Designing a nanobody against a Streptomyces PPOX class enzyme

The target is a probable F420-dependent enzyme of the PPOX class, from Streptomyces: MTTSSSDPVPFADSVRTLLDGKNFASVATLGPDGAPQSSVVWIKREGDTVLFSSTDGRQKVRNLRRDPRISLSVFDLADPYTSVEIRGTAEILPDEGKRLPYELSHKYLGIDPPGEKDDETRVIIRIVPRKIVGFSA

The starting nanobody, numbered sequentially along its chain, is: QVQLVESGGGLVQAGGSLRLSCAASGFTFGDALMAWYRQAPGKEREWVAAILVEDGTTKYADSVKGRFTISRDNAKNTVYLQMNSLKPEDTAVYYCYVWLNGHYWGQGTQVTVSA

Co-folded model of the target and the binder:
Amino acid sequence: MTTSSSDPVPFADSVRTLLDGKNFASVATLGPDGAPQSSVVWIKREGDTVLFSSTDGRQKVRNLRRDPRISLSVFDLADPYTSVEIRGTAEILPDEGKRLPYELSHKYLGIDPPGEKDDETRVIIRIVPRKIVGFSA
Amino acid sequence: QVQLVESGGGLVQAGGSLRLSCAASGFTFGDALMAWYRQAPGKEREWVAAILVEDGTTKYADSVKGRFTISRDNAKNTVYLQMNSLKPEDTAVYYCYVWLNGHYWGQGTQVTVSA
């Protein structure tokens, strides 16, 4: 009998390794009519959560404000058929200092971002895992 | 639905250059990760370069850094691979790849680098 977990799910070491690498992730959110929308983002793991940055006006952020359910899929570019899907709920947090874009730039590119501009508002999307599914071809 | 059409492969002498193109359709181009992979005879398919279409961020395998450049043209929904300083070990079928809600591959284009 397979049971659905309602508790937060900790990351196994292999999942942490994948999330900590310079790997891209596809996030899926639900539109107003229930239609899924996918987009690819940079990610950072913090403990047993996964973060990504977005400008506040993007469709994925509007979707998550209405319905916090989210799926995140990540794979290593060197092995695209070995992947992990994280299903969970999103928390939308302010990022007034734009700390997450800075941290992501250092993770992926190893550089500071350019000087601050008066750009669109950015938020942190924090994914709290509910279920983790691995796939290997 | 998703279509990836590669072009620009061919035969070239070592030290030469080629530019591969991948015309894409059937998905929201700006939301995707696009990449090039290659497969030499008797070897596993290997990643070459990737571009996050939204912001143009690129990533390269160590074996091609400094020689290959991935780029995109949003108006044409097309991704390019400029290959310079080609070596015989670059000989392979090159596949365009897109990742969004799944893995999608082009049919491949042959690149042959003669000594």

All structures here are modeled, so every effect on binding is a prediction and not a measurement.

Problem: In the binder's CDR3, Tyr97 rests against target Phe75. What follows from changing tyrosine 97 to tryptophan?

Solution: Predicted affinity falls sharply, and the starting design remains the baseline. The model finds no reliable binding position, perhaps because the larger ring lacks room beside target Phe75.

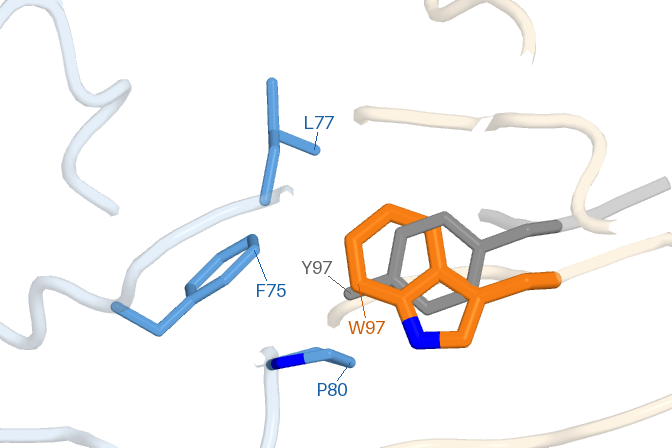
Tyrosine 97 to tryptophan near target Phe75, Leu77 and Pro80, with the old side chain gray, the new one orange and the target's residues blue. Only one of the repeated predictions is pictured each time, with dashes for its possible hydrogen bonds; the text goes by what most predictions agree on, which may be fewer bonds.

Problem: Binder Glu54, in CDR2, forms a salt bridge with target Arg58. How does glutamate 54 to lysine fare?

Solution: It underperforms in silico and is dropped. The complex becomes uncertain, plausibly because reversing the charge turns attraction to target Arg58 into repulsion.

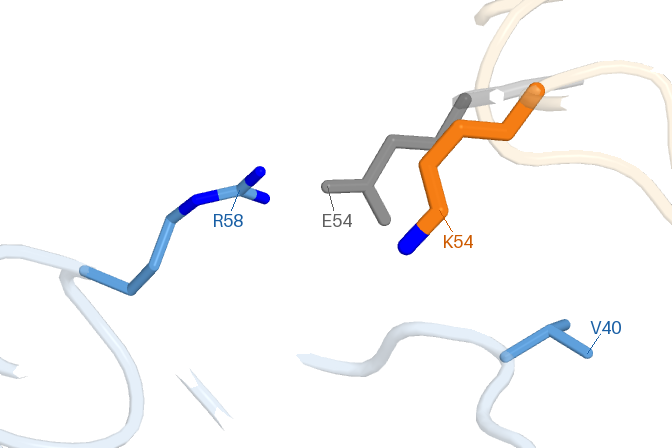
Glutamate 54 to lysine near target Val40 and Arg58.

Problem: Binder Lys59 hydrogen-bonds to the backbone of target Lys22, while binder Trp99 lies against target Phe24, Ala25, Ser26, Val40, Ser73 and Phe75. What if we change lysine 59 to phenylalanine and tryptophan 99 to arginine?

Solution: Predicted affinity rises, and this pair joins the baseline. Binder Phe59 nestles against target Phe24, Trp42 and Leu109, a greasy patch suited to an aromatic ring. Binder Arg99 hydrogen-bonds to target Ser73 and still touches Phe75, which binder Tyr97 and His103 now leave. Either replacement, or both, could account for the gain.

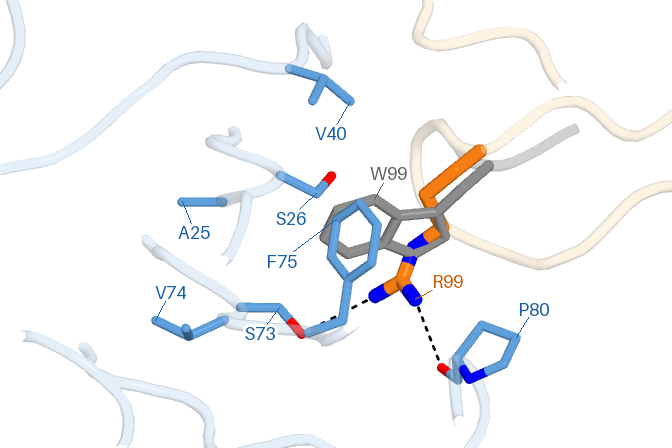
Tryptophan 99 to arginine near target Ser26, Val40, Ser73 and Phe75.

Problem: Binder Leu33, in CDR1, contacts target Phe24, Val40 and Leu77, and binder Tyr97 only grazes target Pro80. What comes of leucine 33 to tyrosine with tyrosine 97 to glutamine?

Solution: The pair is expected to reduce affinity greatly and is set aside. No dependable complex emerges. Tyrosine may crowd leucine's hydrophobic niche, but this round cannot separate the replacements.

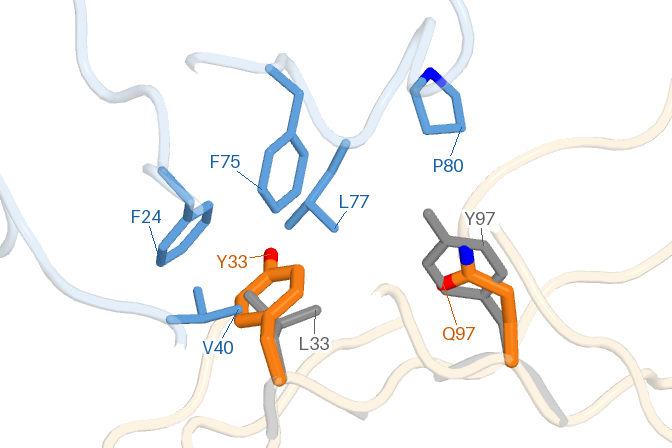
Leucine 33 to tyrosine and tyrosine 97 to glutamine, overlaid on the earlier design's pose near target Phe24, Val40, Leu77 and Pro80.

Problem: Binder Thr57, in CDR2, touches target Trp42 and Leu109. What does threonine 57 to tyrosine do?

Solution: The variant strongly outperforms in silico and becomes the baseline. Binder Tyr57 keeps target Trp42 and trades Leu109 for Pro114, while binder Asp55 gains a salt bridge with target Arg122. Aromatic rings sit well against tryptophan and proline, so the longer reach and added charge pair probably outweigh the lost contacts, including binder Ala50's with target Leu77.

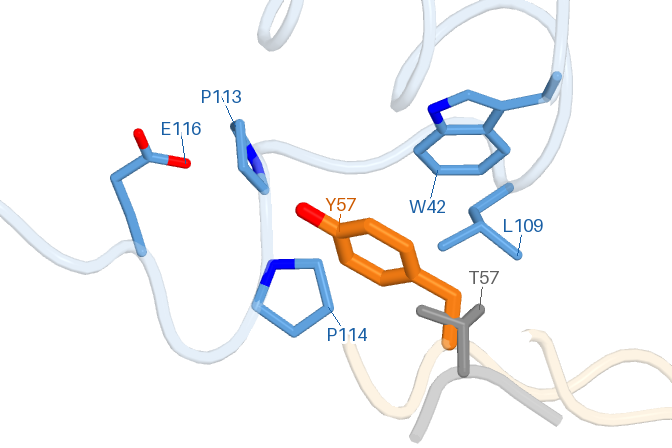
Threonine 57 to tyrosine near target Trp42, Leu109, Pro113 and Pro114.

Problem: Binder Leu33 still sits among target Phe24, Val40 and Leu77. What is the effect of leucine 33 to arginine?

Solution: Predicted affinity falls steeply, so leucine stays. The nanobody cannot be placed with confidence. Burying a long, charged side chain among hydrocarbons likely costs hydration with little in return.

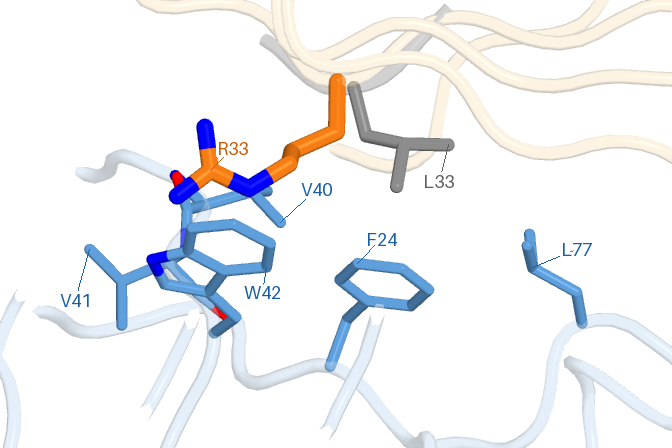
Leucine 33 to arginine, overlaid on the earlier design's pose near target Phe24, Val40 and Leu77.

Problem: Binder Arg99 hydrogen-bonds to target Ser73 and touches Phe75, while binder His103 leans on target Pro80 and Tyr81. How about arginine 99 to phenylalanine with histidine 103 to arginine?

Solution: This combination underperforms badly in silico and is discarded. Its placement is unresolved. Phenylalanine cannot supply arginine's hydrogen bond and position 103 loses its ring, so either could matter.

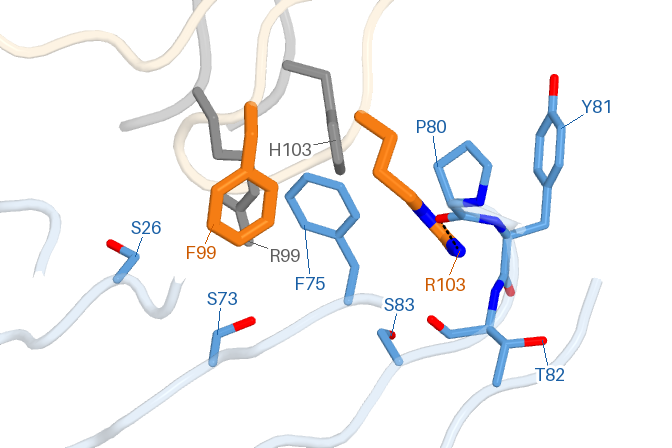
Arginine 99 to phenylalanine and histidine 103 to arginine near target Ser73, Phe75, Pro80 and Tyr81.

Problem: Binder Leu100, in CDR3, makes a backbone hydrogen bond to target Ser26 and rests on Ser38. Where does leucine 100 to serine lead?

Solution: A large fall in predicted affinity leaves the baseline unchanged. The hydrogen bond survives, but the contact with target Ser38 disappears, as does binder Asp55's salt bridge with target Arg122. Leucine's nonpolar bulk may help seat the loop, even against a polar residue.

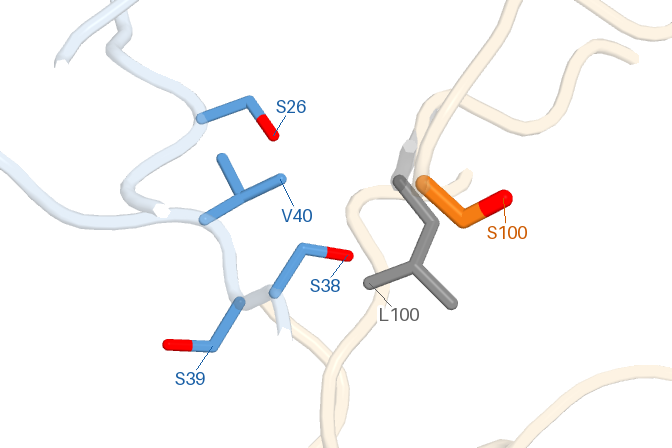
Leucine 100 to serine near target Ser26, Ser38, Ser39 and Val40.

Problem: Binder Leu33 meets target Phe24, Val40 and Leu77, and binder Leu100 meets target Ser26 and Ser38. What happens with leucine 33 to glutamine and leucine 100 to tyrosine?

Solution: Together they are expected to reduce affinity substantially, and neither is kept. Modeling yields no trustworthy arrangement. A polar amide in a greasy niche could be responsible, as could a bulky ring in leucine's place.

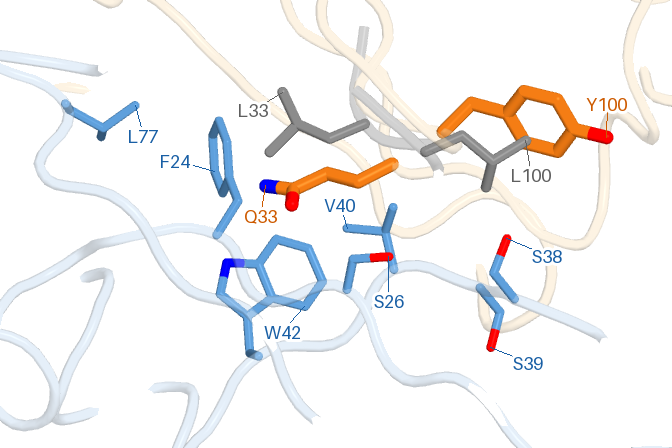
Leucine 33 to glutamine and leucine 100 to tyrosine near target Phe24, Ser26, Ser38, Val40 and Leu77.

Problem: Binder Asn101 only brushes target Ser26 and Ser38. What results from asparagine 101 to glutamine?

Solution: Predicted affinity falls, and asparagine is retained. The longer amide brushes the same serines, so the contacts do not explain the result.

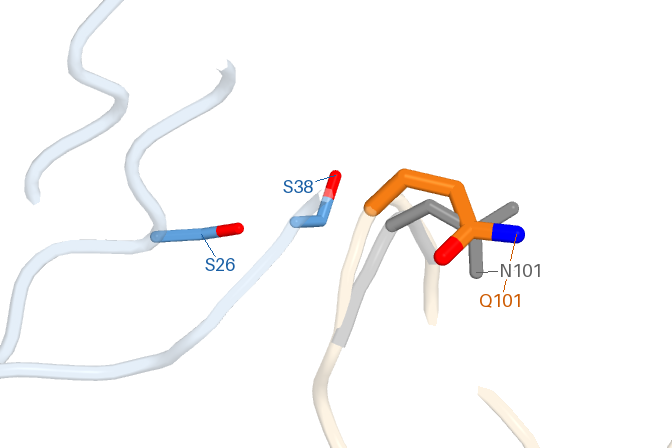
Asparagine 101 to glutamine near target Ser26 and Ser38.

Problem: Binder Asp31 touches target Ser39, shares a backbone hydrogen bond with Val40 and forms a salt bridge with Arg58. Binder Phe59 contacts target Phe24, Trp42, Tyr108 and Leu109. What if we change aspartate 31 to serine and phenylalanine 59 to leucine?

Solution: The variant underperforms by a wide margin in silico, and the baseline stands. The nanobody shifts, leaving its Ser31 just skimming target Val40. Binder Leu59 touches target Lys22, Phe24 and Tyr108 but misses Trp42 and Leu109, and binder Lys65 approaches the like-charged target Lys22. The lost salt bridge and reduced hydrophobic cover may both contribute.

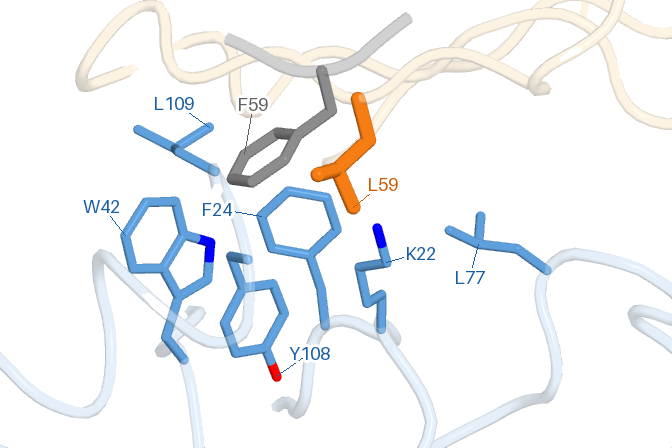
Phenylalanine 59 to leucine near target Lys22, Phe24, Trp42, Tyr108 and Leu109.

Problem: Binder Leu33 adjoins target Phe24, Val40 and Leu77, while binder Tyr57 spans target Trp42 and Pro114. How do leucine 33 to phenylalanine and tyrosine 57 to methionine perform?

Solution: Predicted affinity falls a long way, so both are dropped. Binder Phe33 keeps its neighbors and adds target Phe75, but binder Met57 loses target Pro114. Binder Asp31 also loses its contact with target Ser39 and hydrogen bond with Val40. Extra bulk at 33 might lift CDR1 away, though the missing ring at 57 could matter as much.

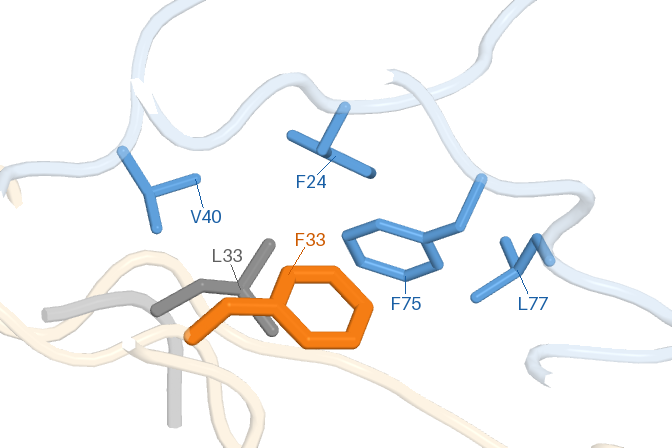
Leucine 33 to phenylalanine near target Phe24, Val40, Phe75 and Leu77.

Problem: Binder His103 lies against target Pro80 and Tyr81. What does histidine 103 to isoleucine bring?

Solution: It is expected to reduce affinity markedly and is not carried forward. Isoleucine touches the same residues, and some contacts appear elsewhere, but binder Leu33 loses target Leu77 and binder Asp55 loses its salt bridge with target Arg122. The local contacts offer no explanation, although histidine's flat ring may seat the binder better.

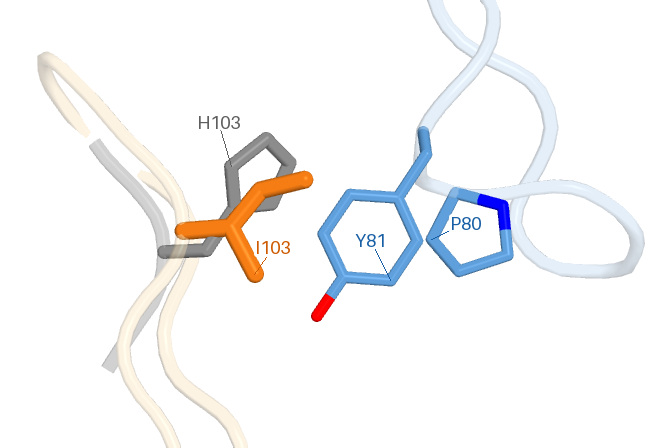
Histidine 103 to isoleucine near target Pro80 and Tyr81.

Problem: Binder Phe59 covers target Phe24, Trp42, Tyr108 and Leu109, and binder Leu100 engages target Ser26 and Ser38. What follows from phenylalanine 59 to leucine with leucine 100 to lysine?

Solution: The baseline holds, as this pair heavily underperforms in silico. Binder Leu59 retains only target Phe24, and binder Lys100 merely grazes target Ser26, without the backbone hydrogen bond. The salt bridge to target Arg122 also goes. Both sites appear looser, so neither can be singled out.

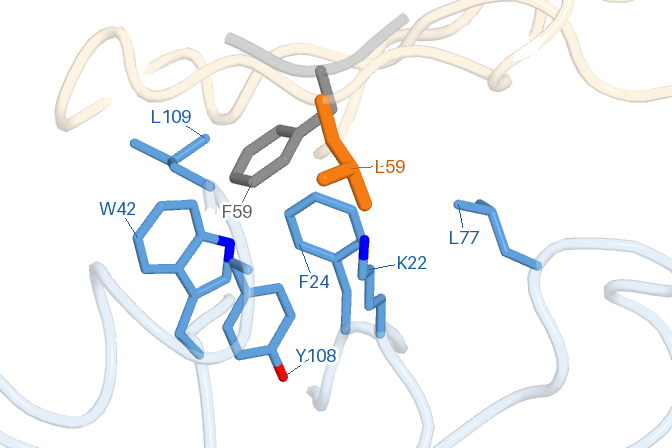
Phenylalanine 59 to leucine near target Phe24, Trp42, Tyr108 and Leu109.

Problem: Binder Tyr57 rests on target Trp42 and Pro114, and binder His103 on target Pro80 and Tyr81. What is the result of tyrosine 57 to serine with histidine 103 to arginine?

Solution: Predicted affinity falls sharply, and neither replacement is adopted. The model settles on no convincing complex. Each change removes a ring from beside a proline and an aromatic residue, so either may be costly.

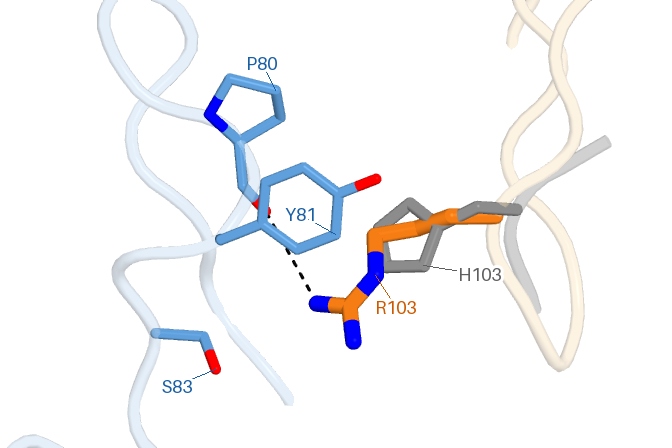
Histidine 103 to arginine near target Pro80, Tyr81 and Ser83.

The best design is the baseline from round 5, carrying lysine 59 to phenylalanine, tryptophan 99 to arginine and threonine 57 to tyrosine. It far outperforms the start in silico, with a confidently modeled interface.

Its sequence is: QVQLVESGGGLVQAGGSLRLSCAASGFTFGDALMAWYRQAPGKEREWVAAILVEDGYTFYADSVKGRFTISRDNAKNTVYLQMNSLKPEDTAVYYCYVRLNGHYWGQGTQVTVSA

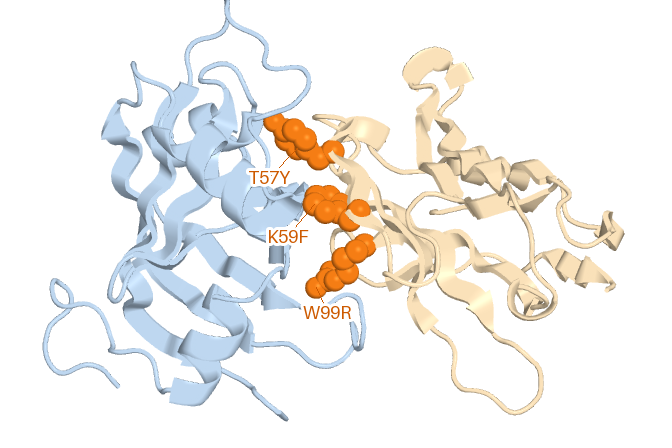
The final complex, with the target pale blue, the binder pale orange and side chains that differ from the start as orange spheres.

The predictions favor aromatic rings over the target's hydrophobic patch: binder Tyr57 against target Trp42 and Pro114, and binder Phe59 against target Phe24, Trp42, Tyr108 and Leu109. The evidence is cleanest for Tyr57, since Phe59 is never changed alone. Beside them, a medium-sized hydrophobe, binder Leu33, suits target Phe24, Val40 and Leu77. Acidic residues at binder positions 31 and 54 pair with target Arg58, and another at 55 pairs with target Arg122.

In CDR3, the models favor leucine at 100 by target Ser26 and Ser38, asparagine at 101, and histidine at 103 by target Pro80 and Tyr81. Binder Arg99 offers a hydrogen bond to target Ser73, though its own contribution is not isolated. The binder's framework residues Tyr37, Trp47 and Trp105, never varied, complete the contact around target Leu77, Pro80 and Tyr81.

The predictions argue against a positive charge at binder position 33 or 54, tryptophan at 97, serine at 100, glutamine at 101 and isoleucine at 103. More tentatively, since these changes come in pairs, they also discourage rings at 33 and giving up the rings at 57 and 59.